Student: A site on this Microcoleus tetratricopeptide repeat protein mixes exposed aromatic rings with charged and polar groups. How can a nanobody cover the rings without burying their polar neighbours unpartnered?

The target is: MTVSYFDAANKLKQEGRLEEAIASYRSAIEEKPNFYWSYPNLGDVLLKVGRWDEAVNAYSRAIELNPSSSAWIYYNQGEALTKLGRLDDAIVCYQRAIENSPDEVEIQSSLAEALRQRSQVDLDRAIGMYQRAIELNPESVAAYQNLLKLQPDNSDIWAKLGNSLVTLKREAEAITAYQRAIEINPGFVQAYEMLLKLQPDNSDIWAKFGNSLVTLKREAEA

The starting nanobody is: QVQLQESGGGLVQAGSSLRLACAATGSLFDDAVMGWYRQAPGKQRGMVAIIDPLGNALYADSVKGRFTISRDNAKNTVYLQMNSLKPEDTATYYCHALGWVKGRGGFVEEDYWGQGTQVTVSS

Structure prediction before any mutation:
Amino acid sequence: MTVSYFDAANKLKQEGRLEEAIASYRSAIEEKPNFYWSYPNLGDVLLKVGRWDEAVNAYSRAIELNPSSSAWIYYNQGEALTKLGRLDDAIVCYQRAIENSPDEVEIQSSLAEALRQRSQVDLDRAIGMYQRAIELNPESVAAYQNLLKLQPDNSDIWAKLGNSLVTLKREAEAITAYQRAIEINPGFVQAYEMLLKLQPDNSDIWAKFGNSLVTLKREAEA
Amino acid sequence: QVQLQESGGGLVQAGSSLRLACAATGSLFDDAVMGWYRQAPGKQRGMVAIIDPLGNALYADSVKGRFTISRDNAKNTVYLQMNSLKPEDTATYYCHALGWVKGRGGFVEEDYWGQGTQVTVSS
């Protein structure tokens, strides 16, 4: 064999023979483990074929050999980590890529998107945790209130808070919760019914309920 | 724009030495794999020697022990020291750079070639 495994792997990569290129880059690494460029080229092909865990490892080995690696190695490792859902690790990689190329728009955009995705995951998790707390204890006023801080226009949760407050005999607070529910959803029949049980002489609520029923195109049969 | 300028080729007798140089312009040199490829008449272009940014080199088997590749980062230049030259080393020698450069919308892998310099080894 007179042909370098590294050179052969590059040709296979150019020909689109990506799995064969992977095998040849790995042979290049076994033969010459300190030849730096084998690692990021292996990483690039692994990234393309969707073998993201292995791509992260190859890029890490490149970074170990050359801690002053160019922005593209850190950026591509960040891309692989994003595909794996490892957003905290991806953010670190993008930040290191920015240190080496601070004006590169694509790196800045990928960091911004990773930060947005991480924030959304954290928000969705918090919403899920409050929903589970409500399932375990439907009378937890704090869980409803915390969920409504995150979803202030959720009329169903306002009404459920009202129901919990009625059960706890906190009627003034329940009235406020039901009023918020009908402000958000003027067609919320159950919220009107509960509010009128608490305030049977409130003519404004009766009129609003009537208007809500006309909007729902239900026959007004008294 | 990256440009590669070769020098140092020529006609020599077998057993002689030559030193090829390739000067690179632009910012690519520091992060690139630099190297030399050669093409003899009727043959495909093949790798002779390449050197990574850290100074680690790979050689074709046919030149191991006779050729040495090196890089001088201060001069943006890669060298090929060719000792104990043989008639089989007769070829056009091309400088090559492979690296990542800024492109629109990100980083693009690019390769660049010099115009080539002739090395002729007479028996």

Tutor: We can judge by comparing each step with the incumbent, the best design so far. All structures and binding effects here are computed, with none measured in a laboratory. Numbering runs sequentially along each chain rather than following an antibody scheme.

Student: What happens on changing the binder's Asp52 to Asn and Gly106 to Ser?

Tutor: Predicted binding is far weaker. Asp52, in CDR2, rests against target Phe35 and Tyr36 and hydrogen-bonds to the Tyr36 backbone, while Gly106 in CDR3 only grazes target Glu106. The variant has no reliable placement. Asn may be a poorer partner for that backbone, but either change could be responsible.

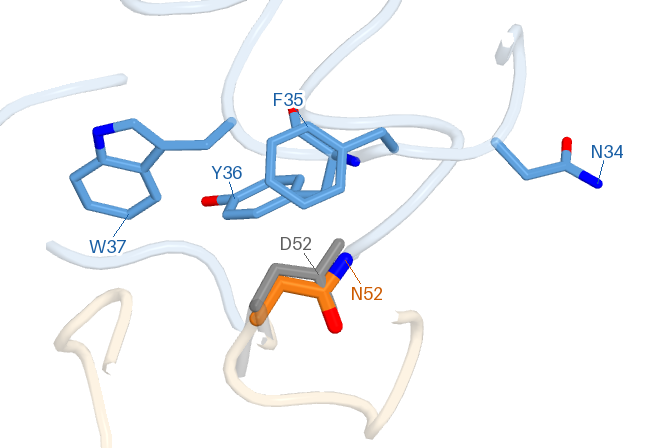
Asp52 to Asn, overlaid on the earlier pose, with the old side chain gray, the new one orange, and target Asn34, Phe35, Tyr36 and Trp37 blue. These views use one predicted model apiece and draw its polar contacts as dashes; the discussion ignores those that don't recur across predictions.

Student: What about Leu54 to Tyr with Phe107 to Met?

Tutor: The modelled interface deteriorates sharply. Leu54 in CDR2 touches target Tyr36, Leu65 and Asn66, and Phe107 in CDR3 meets target Trp72, Glu104 and Ile107. Two patches are altered at once, and no dependable complex shows which matters.

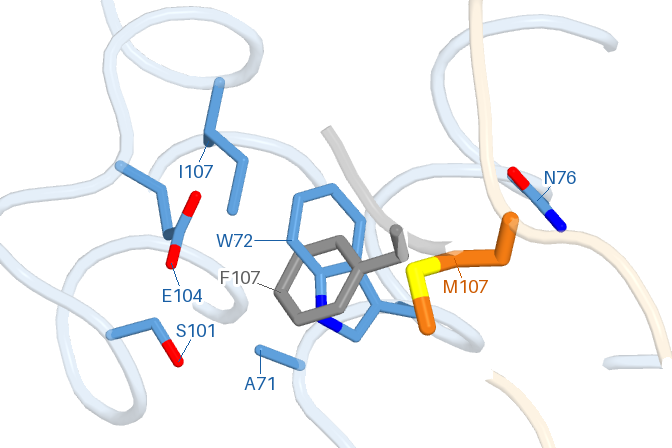
Phe107 to Met, near target Trp72, Glu104 and Ile107.

Student: And Gly105 to Asn with Glu109 to Leu, both in CDR3?

Tutor: This variant is predicted to bind far worse. Gly105 hardly reaches target Glu106, whereas Glu109 forms a salt bridge with target Lys13. Losing either the charge or glycine's flexibility might hurt, but the new arrangement is too uncertain to tell.

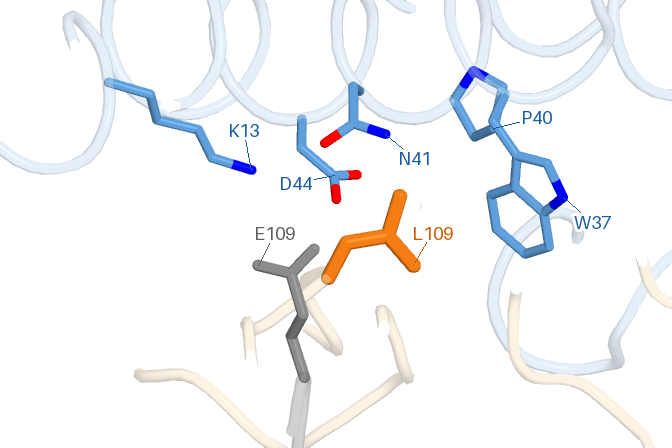
Glu109 to Leu, among target Lys13, Trp37, Asn41 and Asp44.

Student: What does Trp100 to Ala do alone?

Tutor: Predicted binding is weaker. Trp100 in CDR3 lies against target Trp37 and Trp72, while Ala reaches only Trp72. Binder Asn56 also loses its contact with target Phe35. The large ring probably helps by spanning both tryptophans.

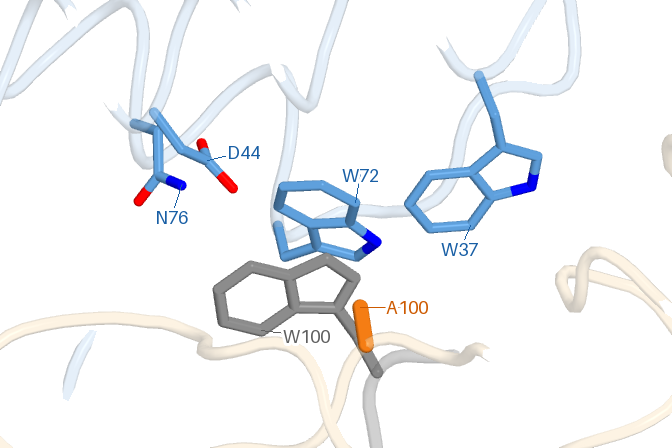
Trp100 to Ala, with target Trp37 and Trp72.

Student: Suppose we change Asp52 to Phe and Leu98 to Ile?

Tutor: The modelled interface deteriorates greatly, leaving no trustworthy pose. A Phe side chain cannot make Asp52's hydrogen bond to the target backbone. Leu98 in CDR3 only skims target Asn10 and Trp37, so position 52 is the likelier cause.

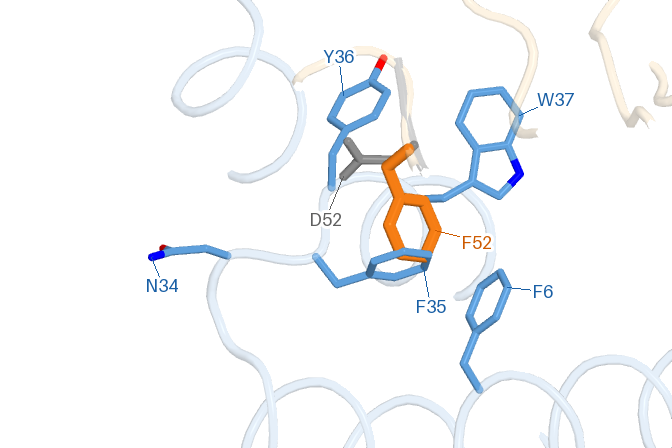
Asp52 to Phe, overlaid on the earlier pose beside target Phe6, Phe35 and Tyr36.

Student: What about Asp52 to Gly by itself?

Tutor: It is predicted to bind far worse, with no settled placement. This isolates position 52. Removing the side chain removes its packing against target Phe35 and Tyr36 and its bond to the Tyr36 backbone, which suggests that Asp anchors CDR2.

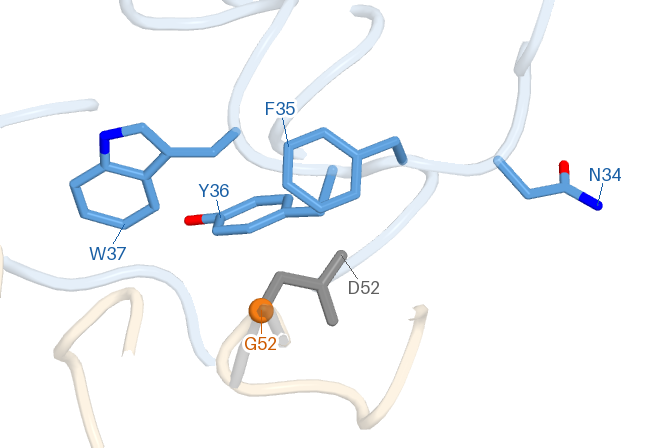
Asp52 to Gly, overlaid on the earlier pose beside target Phe35 and Tyr36.

Student: How do Val33 to Leu and Leu98 to Gln fare?

Tutor: The modelled interface improves, and this becomes the incumbent. In CDR1, Val33 touches only target Trp37, while the longer Leu also reaches Phe6 and Phe35. Gln98 replaces a marginal contact with a hydrogen bond to target Asn41, although binder Asn56 slips off target Phe35. Better ring coverage and a new polar partner both plausibly help, but their shares cannot be separated.

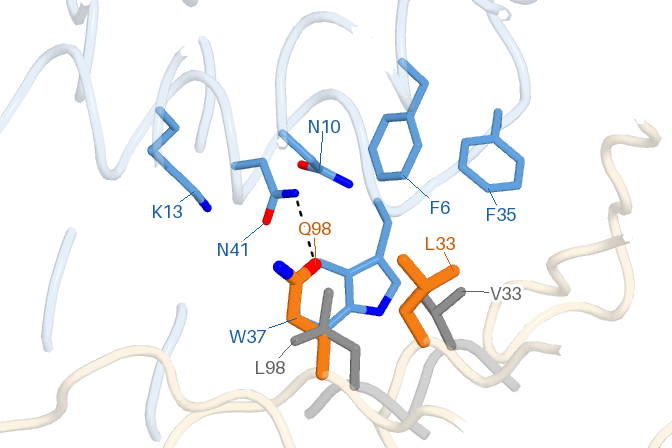
Val33 to Leu and Leu98 to Gln, with target Phe6, Phe35, Trp37 and Asn41.

Student: From there, what about Gly99 to Val and Phe107 to Leu?

Tutor: Predicted binding is about the same, so the incumbent stays. In CDR3, Gly99 brushes target Trp37, and Val finds no lasting contact. Phe107 meets target Trp72, Tyr75, Glu104 and Ile107, of which Leu keeps only Trp72. The binder's framework Tyr37 loses its hydrogen bond to target Asp7. Perhaps in compensation, binder Asn56 regains target Phe35, and binder Glu109 no longer sits near the like charge of target Asp44.

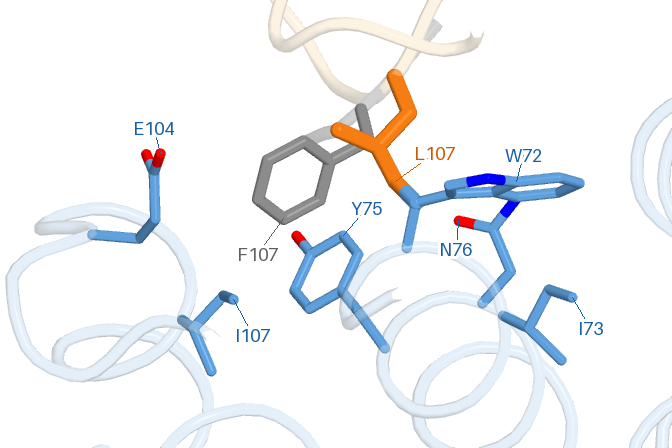
Phe107 to Leu, near target Trp72, Tyr75, Glu104 and Ile107.

Student: And Asp52 to Gly together with Asn56 to Gly?

Tutor: Predicted binding is far weaker, and the nanobody cannot be placed reliably. These CDR2 side chains hydrogen-bond to the target backbone at Tyr36 and Asn34 respectively, and glycine has no side chain to do so. Losing Asp52 may be enough to explain it, as before.

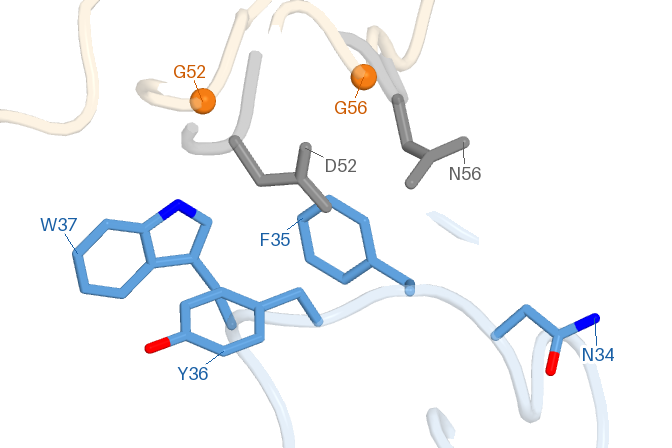
Asp52 to Gly and Asn56 to Gly, beside target Asn34, Phe35 and Tyr36.

Student: What comes of Lys102 to His with Glu109 to Arg?

Tutor: Predicted binding is essentially unchanged, and neither is kept. At CDR3 position 102, both residues merely graze target Glu104. Glu109 pairs with target Lys13 but lies near Asp44. Arg reverses this, pairing with Asp44 while lying near Lys13, so it may just trade one repulsion for another. It also touches target Trp37 and hydrogen-bonds to Asn41, and binder Asp31 bonds to the target's Ser70 backbone, all without net gain.

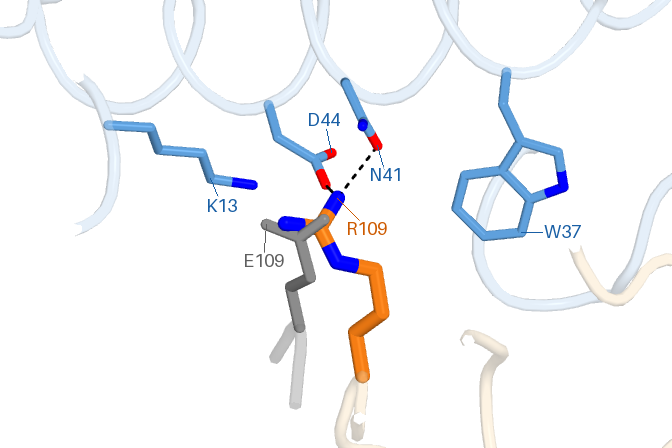
Glu109 to Arg, among target Lys13, Trp37, Asn41 and Asp44.

Student: How about Leu33 to Ile and Asp52 to Val?

Tutor: The modelled interface deteriorates severely, and no credible pose emerges. Ile might fit target Phe6, Phe35 and Trp37 less well than Leu, but Val's inability to replace Asp52's bond to the target backbone offers a simpler explanation.

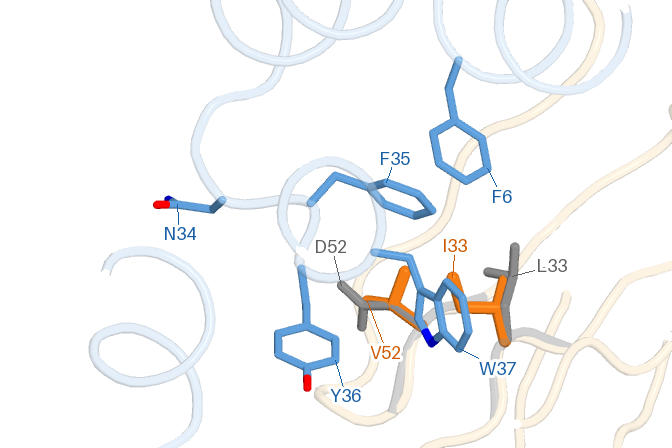
Leu33 to Ile and Asp52 to Val, overlaid on the earlier pose near target Phe6, Phe35, Tyr36 and Trp37.

Student: What does Asn56 to Ser do?

Tutor: It is predicted to bind about as well, and the incumbent stands. Asn's hydrogen bond to the target's Asn34 backbone gives way to Ser resting against Phe35. That bond therefore appears replaceable.

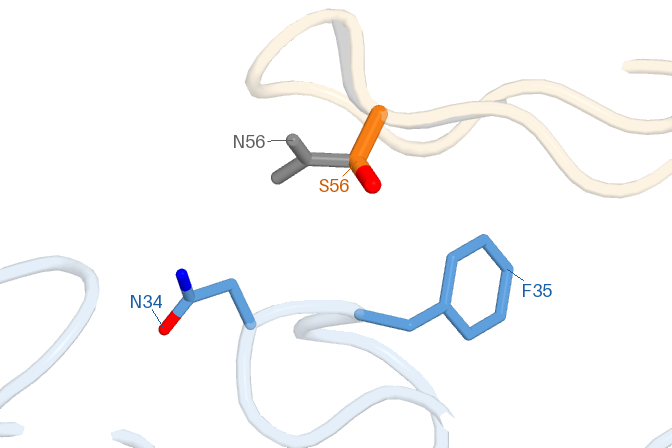
Asn56 to Ser, beside target Asn34 and Phe35.

Student: And Gln98 to Phe with Gly99 to Trp?

Tutor: Predicted binding is much weaker. Phe cannot supply Gln98's hydrogen bond to target Asn41, and Trp adds great bulk where Gly99 just brushes target Trp37. Crowding is plausible, though there is no dependable structure to confirm it.

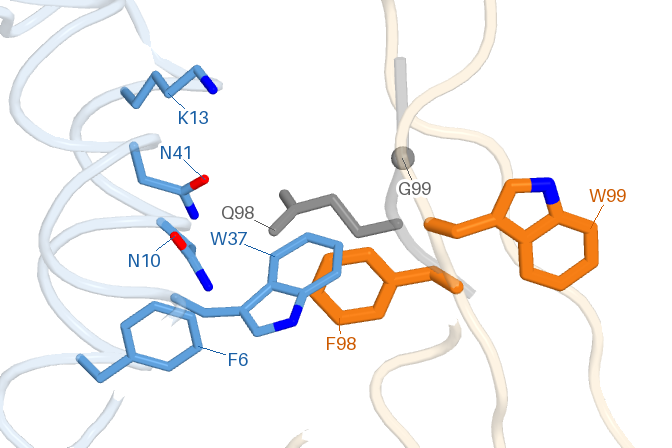
Gln98 to Phe and Gly99 to Trp, near target Asn10, Trp37 and Asn41.

Student: What about Val108 to Glu and Glu109 to Ile?

Tutor: This design is predicted to bind far better and becomes the incumbent. In CDR3, Val108 has no stable partner, whereas Glu forms a salt bridge with target Lys48. Ile109 gives up the bridge to target Lys13, but escapes repulsion from Asp44 and nestles against Trp37, Pro40, Asn41 and Asp44. Elsewhere, binder Asp31 bonds to the target's Ser70 backbone, and the binder's Gly103 backbone to target Glu104. Binder Asp61 loses its hydrogen bond to target Thr2, and binder Phe107 leaves target Ile107.

The acid seems better placed at 108, but neither change is isolated. Since Leu109 fares badly alongside Asn105, hydrophobicity at 109 is no guarantee.

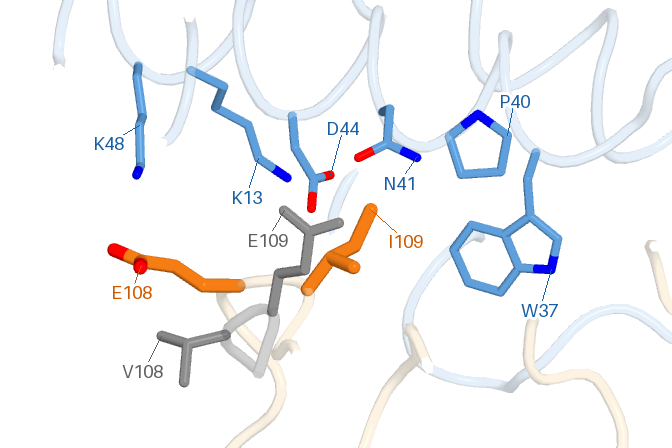
Val108 to Glu and Glu109 to Ile, with target Trp37, Pro40, Asp44 and Lys48.

Student: How do Phe107 to Asn and Asp111 to Val compare?

Tutor: Predicted binding holds about level, so neither is carried forward. Phe107 here touches target Tyr75 and Glu106, and its backbone bonds to Asn76. Asn keeps that bond, adds a side-chain bond to Asn76, and lies against target Trp72 and Tyr75, perhaps making up for the ring. In CDR3, Asp111 scarcely meets target Gln14, and Val has no persistent contact.

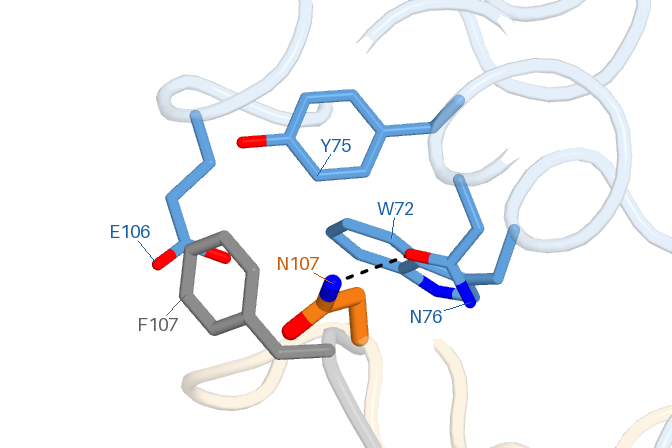
Phe107 to Asn, among target Trp72, Tyr75, Asn76 and Glu106.

Student: And Lys102 to Arg?

Tutor: Predicted binding is stronger, making this the incumbent. Both side chains only graze target Glu104, so the contacts do not explain the gain.

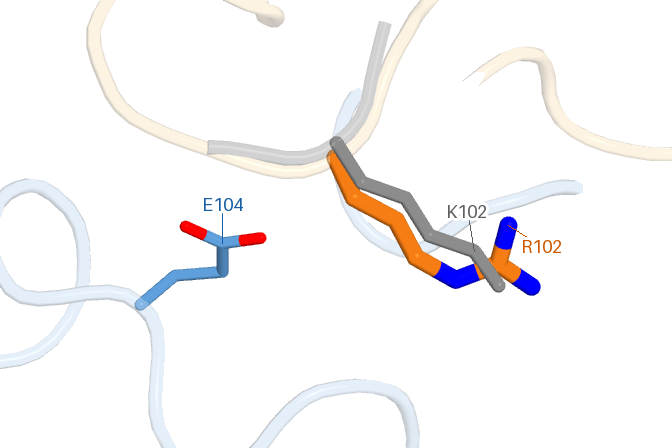
Lys102 to Arg, near target Glu104.

Student: Which design is best overall?

Tutor: The one carrying Val33 to Leu, Leu98 to Gln, Lys102 to Arg, Val108 to Glu and Glu109 to Ile. It is predicted to bind far better than the start, with a confidently modelled interface.

Its sequence is: QVQLQESGGGLVQAGSSLRLACAATGSLFDDALMGWYRQAPGKQRGMVAIIDPLGNALYADSVKGRFTISRDNAKNTVYLQMNSLKPEDTATYYCHAQGWVRGRGGFEIEDYWGQGTQVTVSS

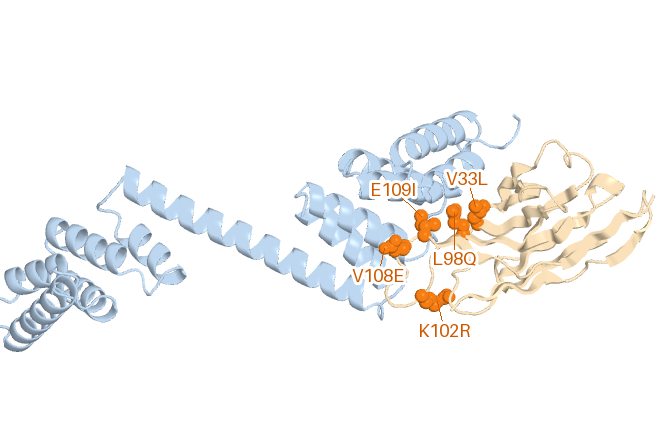
The final complex, with the target pale blue, the binder pale orange, and side chains that differ from the start as orange spheres.

Student: So what does this target want from a binder?

Tutor: The predictions favor hydrophobic cover for its rings. Binder Leu33 and Ile50 cover target Phe6 and Phe35, binder Trp100 spans target Trp37 and Trp72, and binder Ile109 meets target Trp37 and Pro40.

They also favor well-placed polar groups: above all Asp52 at the target's Tyr36 backbone, and probably Gln98 facing target Asn41. Glu108 is favored together with Ile109, though its bridge to target Lys48 is not among the final design's contacts, and Arg is preferred at 102 for unclear reasons. Binder positions 56 and 107 tolerate some substitution.

The predictions argue against replacing Asp52, shrinking Trp100, or putting large rings at both 98 and 99. They also suggest caution with either charge at 109, where target Lys13 and Asp44 each offer a repulsion to match the other's attraction.